A Three-Helix Minibinder Against a DUF3363 Domain-Containing Protein

The target is a DUF3363 domain-containing protein from an unclassified Caulobacter. The chemical problem is that the site mixes greasy and charged surface at close range. One target helix offers the leucines L19, L20 and L23, then turns polar and charged with Q24, E26, D27 and R30. Nearby strands present A6, L13, V14 and P15, which are nonpolar, alongside the arginines R12 and R66. A loop adds the small residues A63 and S64. A binder has to cover the nonpolar patches without leaving the charges badly matched.

Target sequence: MARGLASVRDGRLVPAPGLLATLQAEDLERAAAKLARQACRPVRAAAPGEAVDGVYQRRLDLASGRFAVLDDGLGFQLAPWRPALEGHLGRKVSGVLEPGGMRWSLGRSLGPGL

Starting binder sequence: NNSGGLSPYEIFTLYKLKKKQGLEKLYPIAYEAAKAYIKEKGKENFIKELHKALNEHGYKKSEKEVEKIVNKMIKDMEETIKKLQ

Predicted complex (target, then binder):
Amino acid sequence: MARGLASVRDGRLVPAPGLLATLQAEDLERAAAKLARQACRPVRAAAPGEAVDGVYQRRLDLASGRFAVLDDGLGFQLAPWRPALEGHLGRKVSGVLEPGGMRWSLGRSLGPGL
Amino acid sequence: NNSGGLSPYEIFTLYKLKKKQGLEKLYPIAYEAAKAYIKEKGKENFIKELHKALNEHGYKKSEKEVEKIVNKMIKDMEETIKKLQ
């Protein structure tokens, strides 16, 4: 039996708690390492609670989920992609990785003014 | 929810993570979760919930395309599990 993947209950194979989250984190870490080697630049995943800011370079579609690649001037950050990013390629974007998911702030809406 | 706690989107995500070496053991886990969900809520509901989730994540799929994805996923898992036995 693979370590930490599943347990046996009543003769049945059941998933270990947190299995999906663990596998997704490992998938993202491998993708970050691969991108860092290809780009010859530091790459890191956004940490929980972290605010991110950078130029939206492209989307990575991983088995673990969809991620935005941001150039923050020091390297690249990977943060969960959302449909709100559609049409913002090459633009500066910012967001916060909240417990409920990524919240993107995508440029200024000048609702009351110019 | 009696499906072992995994949504159709989560089950599909486990299925997709098969590409890692040593992850063939994920197929029994994902397959058992899929069977439990389908037994409790039906395959049509599995397809509808996956369709909703994929579109919410920006994958532009029709319900018919999602049906094909679900059928292929189940067939792939069954075939792989058969080879492991």

The starting binder is a minibinder of 85 residues with three helices. In its modelled complex, E10, T13, L14 and L17 on helix 1 face the target's leucine-rich helix, and K16 and L17 meet the A63 loop. On helix 2, L26 touches target L23, while I29 rests against L5, A6, L13 and P15. Binder L6, in a loop, also meets P15. At the far end, the backbones of H57 and G58 hydrogen-bond to target R66, and the Y59 side chain lies against that same arginine.

Every structure and every binding effect described here is computed; none has been measured. Each mutant below is compared with the template, meaning the best design so far, and replaces it only if it is predicted to bind better.

Mutant 1. The mutations are L17->I on helix 1 and I29->Y on helix 2. Under this pair, the predicted affinity of the binder moves downward, and the template stays as it is. In the template, L17 touches target L23, D27, A63 and S64, while I29 covers L5, A6, L13 and P15. The mutant's complex is not modelled with confidence, so its new contacts cannot be read. Tyrosine is bulkier and more polar than isoleucine, which may suit the nonpolar strand patch less well, but the two mutations cannot be separated.

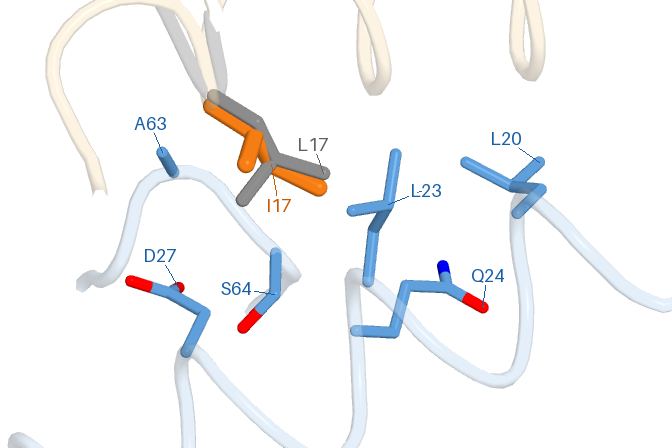
Binder mutation L17->I, with the old side chain in gray, the new one in orange and target residues including L23, D27, A63 and S64 in blue. Dashes in these pictures mark polar contacts in a single prediction; the text goes by what most predictions agree on, which may be fewer bonds.

Mutant 2. Here L14->Q on helix 1 is combined with Y59->R in the loop after helix 3. Versus the template, this variant is probably much the weaker binder, and it is set aside. L14 had been resting on target L20, and Y59 on target R66. No reliable pose shows what replaces those contacts. Charge offers a likely reason: an arginine at 59 would bring a second positive charge towards R66. Glutamine at 14 is also more polar than the leucine it replaces, so either mutation could contribute.

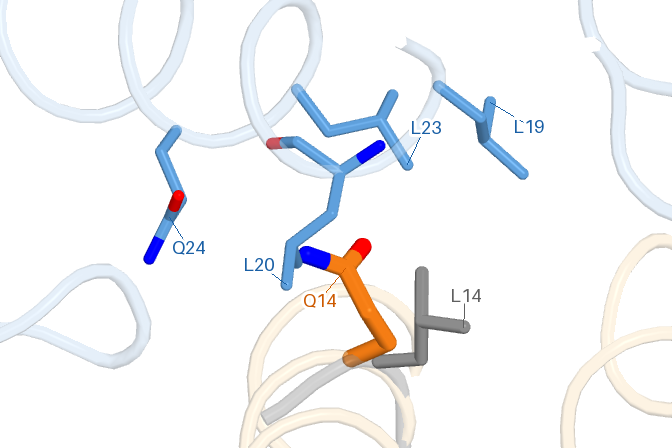
Binder mutation L14->Q laid onto the earlier design's pose, near target L19, L20, L23 and Q24.

Mutant 3. Three mutations come together: L14->F and K16->L on helix 1, and Y59->F in the loop. Once they are made, the binder is predicted to grip the target far more loosely than the template does, so the template is kept. Before the change, L14 met target L20, K16 met A63, and Y59 met R66. The mutant has no dependable modelled interface to compare. All three new side chains are nonpolar, so added greasiness alone is evidently not enough here; which mutation does the harm stays unknown.

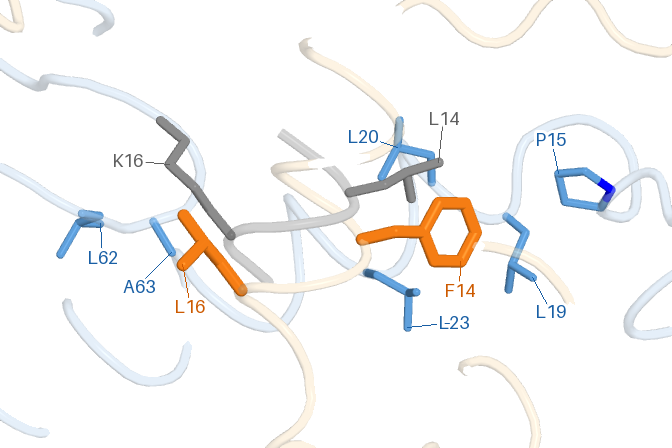
Binder mutations L14->F and K16->L, near target L19, L20, L23 and A63.

Mutant 4. The single mutation is A33->V, on helix 2. Variant A33->V -> predicted affinity gain, a plain one, and V33 is carried forward into the template. The alanine had no lasting contact with the target. The valine reaches P15, on a target strand. Because this mutation stands alone, the predicted gain belongs to it, and the likely reason is simple: a somewhat larger nonpolar side chain adds contact with a nonpolar residue.

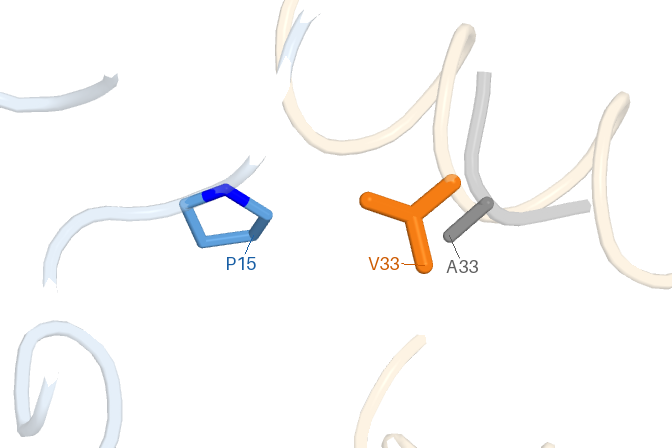
Binder mutation A33->V, beside target P15.

Mutant 5. Q21->R changes one residue on helix 1, at the charged end of the target helix. Under Q21->R, the predicted affinity of this binder does not move appreciably, and the template keeps its glutamine. Q21 hydrogen-bonds to target D27 and lies against R30. The arginine still lies against R30, but now with like charges close together, and the hydrogen bond to D27 is no longer seen. Those changes would suggest a loss, so the contacts do not explain the even result.

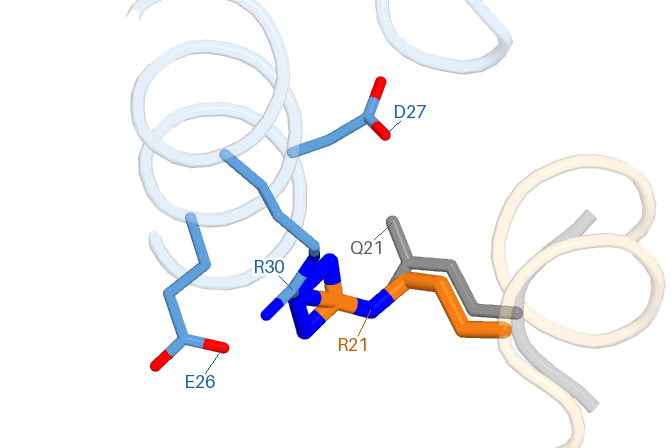
Binder mutation Q21->R, near target E26, D27 and R30.

Mutant 6. This one carries L14->F on helix 1, I29->F on helix 2 and Y59->W in the loop. Versus the template, the triple variant is probably the weaker binder by a wide margin, and it is not adopted. The template's L14 covers target L20, its I29 touches L5, A6 and P15, and its Y59 sits against R66. The new arrangement cannot be modelled confidently. Every replacement is a large aromatic residue, and a plausible reading is that at least one is too big for its place, though the trio does not reveal which.

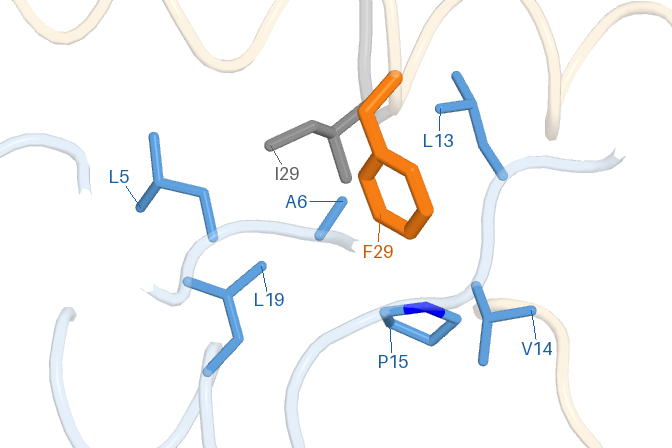
Binder mutation I29->F, near target L5, A6, L13, V14 and P15.

Mutant 7. The mutations are K16->Q and L17->I on helix 1, plus E56->T on helix 3. With them in place, the binder is expected to grip the target more loosely than the template does, and the template is unchanged. This time the pose can be read. Q16 still touches target A63, and T56 still only grazes P83, as E56 did. I17 keeps L23, A63 and S64 but exchanges D27 for Q24. That exchange is the clearest difference, yet it is small, and the contacts do not settle which mutation costs affinity.

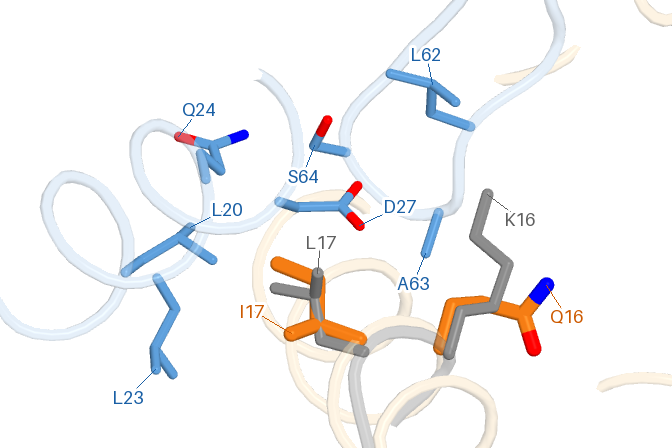
Binder mutations L17->I and K16->Q, near target L23, Q24, D27, A63 and S64.

Mutant 8. T13->I on helix 1 joins L26->E and I29->P on helix 2. Variant T13->I, L26->E, I29->P -> predicted affinity loss, a large one, so none of the three is kept. In the template, T13 touches target L20 and Q24, L26 touches L23, and I29 meets L5, A6 and P15. The mutant gives no trustworthy pose. One likely contributor is L26->E, which puts a charged side chain where a leucine had met a leucine. The effect of proline at 29 cannot be judged from this combination.

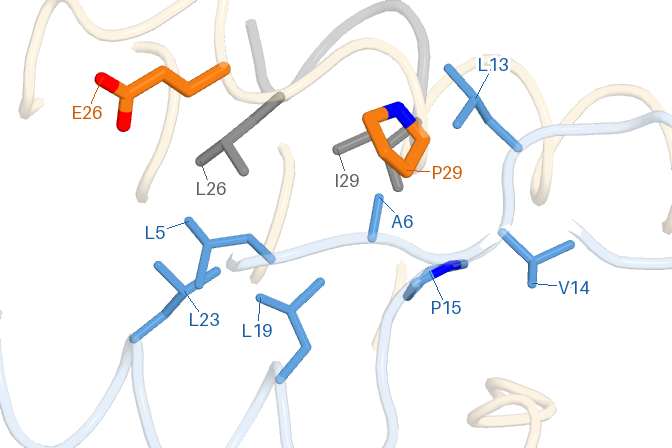
Binder mutations I29->P and L26->E, near target L5, A6, P15 and L23.

Mutant 9. L6->V in the first loop, I29->A on helix 2 and E56->L on helix 3 are made together. Under these mutations, the predicted affinity moves sharply downward, and the template stands. L6 makes only a light contact with target P15 and E56 a light one with P83, whereas I29 rests firmly on L5, A6 and P15. Although the mutant's interface is not modelled reliably, shrinking I29 to alanine would probably give up nonpolar contact with the strand. The other two mutations may still matter.

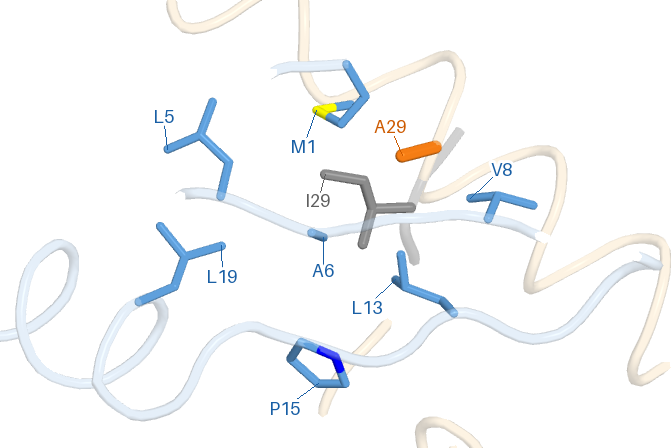
Binder mutation I29->A, near target L5, A6, L13 and P15.

Mutant 10. K39->D on helix 2 is paired with G58->Y in the loop after helix 3. Versus the template, this double variant is probably a far weaker binder, and the template remains. K39 had a faint contact with target R12, and D39 has none, despite its opposite charge. At 58, the glycine's backbone hydrogen bond to R66 gives way to side-chain contact with R66, and the neighbouring H57 loses its own backbone bond to R66. Y59 gains a hydrogen bond and contact with target E86. The lost backbone bonds may outweigh these gains.

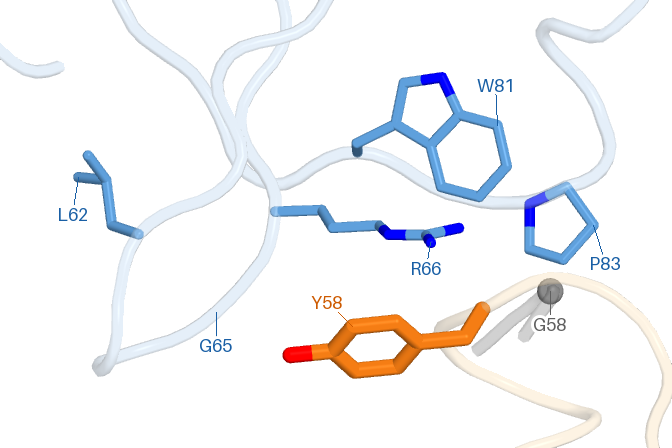
Binder mutation G58->Y, near target R66, W81 and P83.

Mutant 11. K16->R is a single mutation on helix 1, next to the target's A63 loop. Once K16->R is made, the binder is predicted to grip the target more loosely than the template does, and K16 stays. The lysine lies against A63. The arginine does too, and its side chain adds a hydrogen bond to the backbone of A63. Positive charge is kept and a contact is gained, so the visible contacts do not explain the loss.

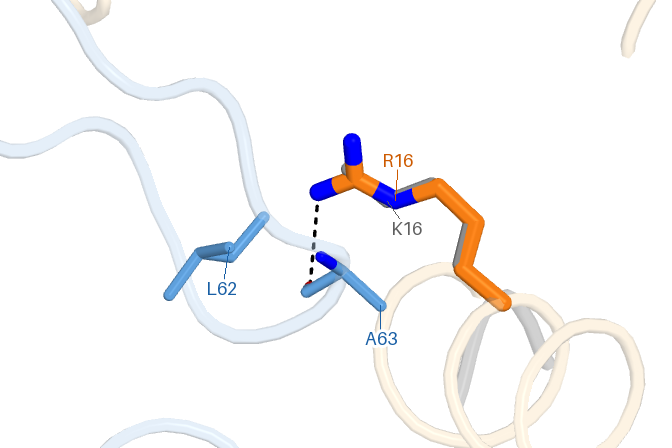
Binder mutation K16->R, near target L62 and A63.

Mutant 12. S3->P in the opening loop and A30->I on helix 2 are made together. Variant S3->P, A30->I -> predicted affinity gain, again a plain one, and both mutations enter the template. Neither residue had steady contact with the target before; P3 now brushes R12, and I30 still has none. The larger shifts are elsewhere. L14 gains target P15, L26 moves from L23 to L5, and I29 loses L5 but picks up V14, while K25 lets go of L5. The gain may come from this resettling of nonpolar contacts, and it cannot be divided between the two mutations.

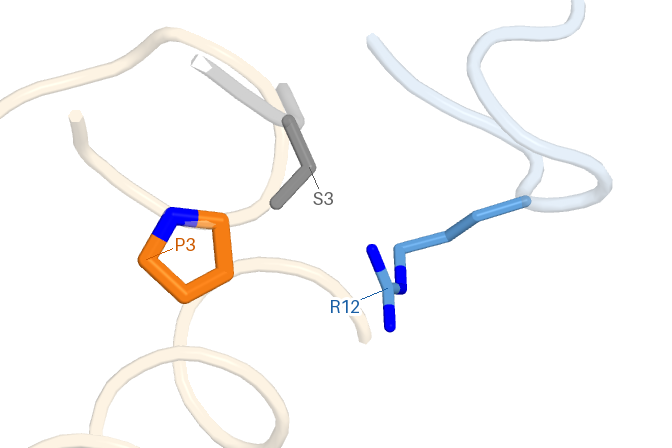
Binder mutation S3->P, with the old binder laid onto the new pose, near target R12.

Mutant 13. The mutations are L6->M in the first loop, with E10->L and L17->R on helix 1. Under this set, the predicted affinity falls a long way, and the template is retained. L6 had covered target P15, E10 had lain along L20, and L17 had touched L23, Q24, D27, A63 and S64. The new contacts cannot be read with confidence. L17->R is a reasonable suspect, since it puts a charged side chain in place of a nonpolar one beside L23 and A63, but it was not tested alone.

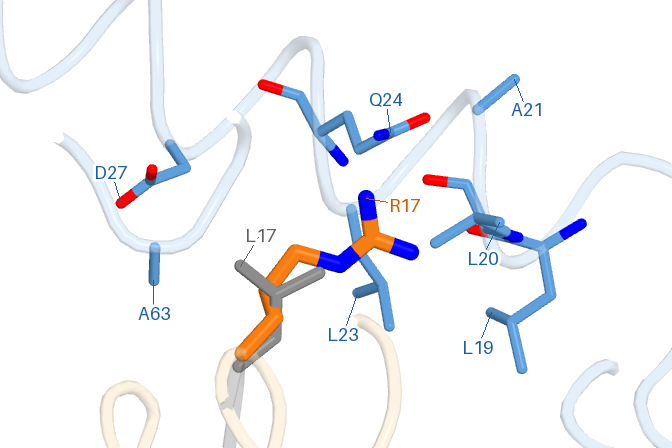
Binder mutation L17->R laid onto the earlier design's pose, near target L20, L23, Q24, D27 and A63.

Mutant 14. K20->R is a single mutation on helix 1, facing the charged stretch of the target helix. Versus the template, the K20->R variant is probably an equally good binder, so the lysine is kept. K20 makes only a passing contact with target D27. R20 forms a salt bridge with E26, yet it also sits close to R30, which carries the same charge. Attraction to one and repulsion from the other may roughly cancel.

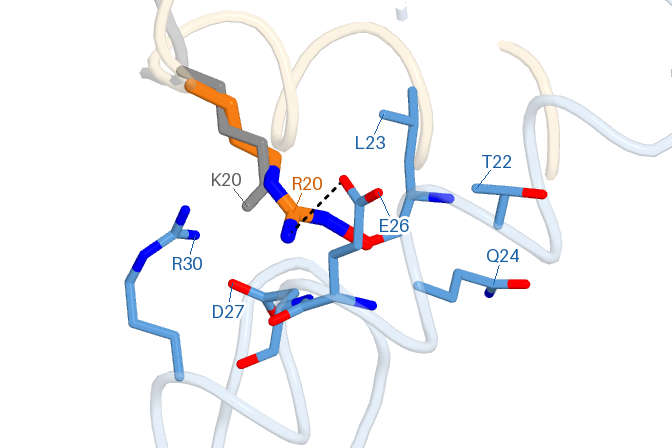
Binder mutation K20->R, near target E26, D27 and R30.

Mutant 15. N45->D lies on helix 3. Once N45->D is made, the binder is expected to grip the target about as tightly as the template does, and the template does not change. Neither the asparagine nor the aspartate has steady contact with the target. With nothing nearby to meet the new negative charge, a flat result is unsurprising.

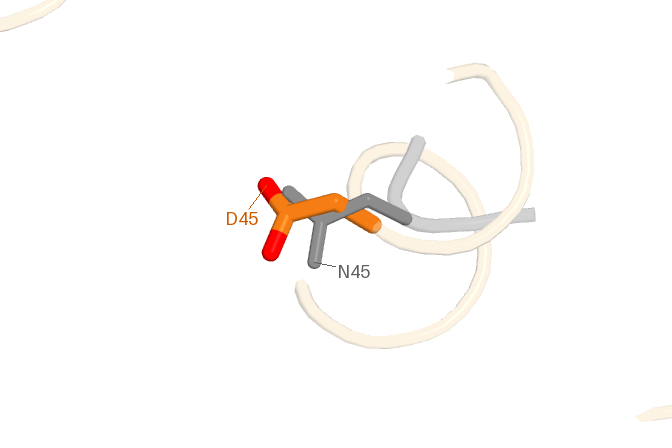
Binder mutation N45->D, with no target residue close enough to be drawn.

Mutant 16. G58->Q is made alone, in the loop where the binder backbone meets target R66. Variant G58->Q -> predicted affinity loss, a large one, and the glycine stays. The backbone hydrogen bond to R66 survives the change, and the glutamine side chain adds contact with target P83. On paper the interface has gained, so the contacts do not account for the result. Glycine's lack of a side chain may itself matter here.

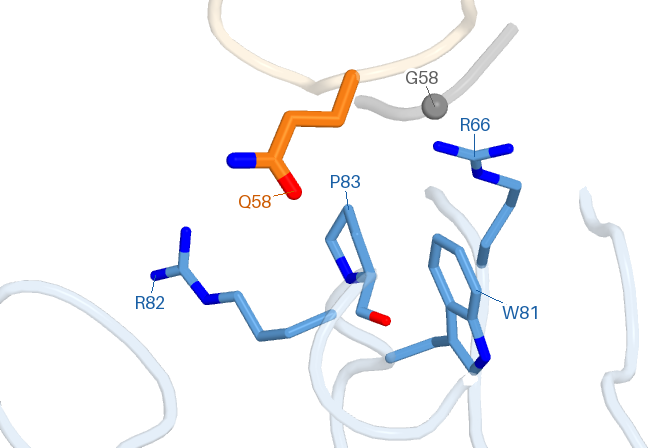
Binder mutation G58->Q, near target R66, W81 and P83.

Mutant 17. K18->L and Q21->Y on helix 1 are combined with I29->P on helix 2. Under the three mutations, the predicted affinity of the binder moves plainly upward, and all three join the template. K18 and Q21 had no steady target contact in the previous template. L18 now rests on target L23, while Y21 hydrogen-bonds to D27 and lies against D27 and R30. P29 keeps L13, V14 and P15 and adds A6. L14 also gains L19, though T13 loses Q24. The extra contact at 18 and 21 probably helps, but the share of each mutation is unknown.

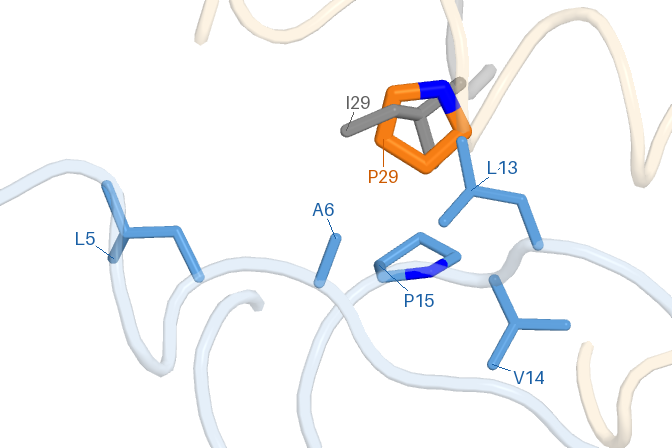
Binder mutation I29->P, near target A6, L13, V14 and P15.

Mutant 18. P3->Q in the opening loop, P29->Y on helix 2 and Y59->D after helix 3 are made together. Versus the template, this variant is probably the weaker binder, and the template is left alone. Q3 loses the faint contact with target R12. Y29 keeps P15 but gives up A6, L13 and V14. D59 still touches R66 and adds a salt bridge to it. Around them, L6 and L14 lose P15, L26 trades L5 for L13 and P15, and binder L23 gains target L23. The thinner nonpolar contact with the strand may outweigh the new salt bridge.

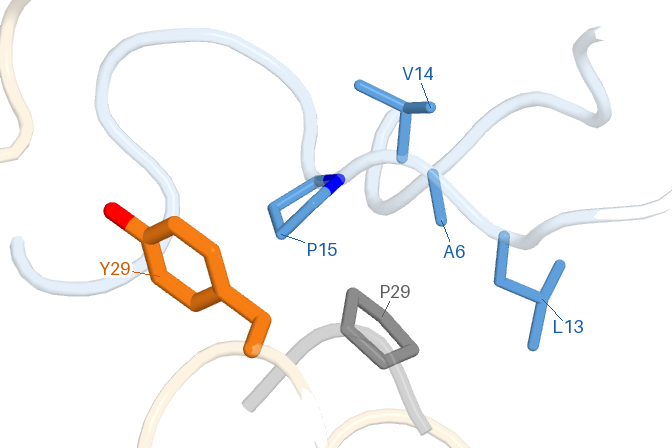
Binder mutation P29->Y, near target A6, L13, V14 and P15.

The best design overall is therefore the template formed at mutant 17. It differs from the start by S3->P, K18->L, Q21->Y, I29->P, A30->I and A33->V, and it is predicted to bind far better than the starting binder.

Final binder sequence: NNPGGLSPYEIFTLYKLLKKYGLEKLYPPIYEVAKAYIKEKGKENFIKELHKALNEHGYKKSEKEVEKIVNKMIKDMEETIKKLQ

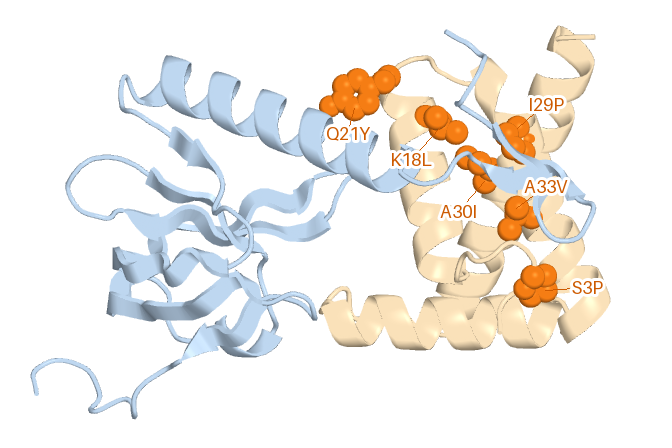
The whole final complex, with the target in pale blue, the binder in pale orange and the side chains that differ from the start as orange spheres.

What this target wants from a binder, as far as the predictions go, is nonpolar cover on two patches and careful handling of the charges around them. On helix 1, L14 and L17 carry much of the contact with target L19, L20 and L23, and L17 also reaches the A63 loop. Glutamine or phenylalanine at 14, and isoleucine or arginine at 17, appear only in weaker variants, though always alongside other mutations. L18 extends the same greasy surface.

Against the strand patch of A6, L13, V14 and P15, the predictions favor compact nonpolar residues on helix 2. V33 has the cleanest support, because it was tested alone. Proline at 29 belongs to the best design but also to one much weaker combination, so its value depends on company or remains hidden by it. Tyrosine, phenylalanine and alanine at 29 appear only in losing combinations.

Near D27 and R30, the predictions favor Y21, which offers both a hydrogen bond and an aromatic surface, although it arrived with two other mutations. Arginine at 21 or 20 brings no predicted benefit. K16 is best left alone: even the close swap to arginine is predicted to cost affinity.

At R66, the backbones of H57 and G58 and the side chain of Y59 work together. G58 should stay glycine, since glutamine there is predicted to be costly by itself. Every replacement tried for Y59 sits in a weaker variant, including an aspartate that forms a salt bridge, but none was tested alone. The wider lesson is that one added polar contact does not guarantee a better predicted binder; here, the gains come with added nonpolar contact.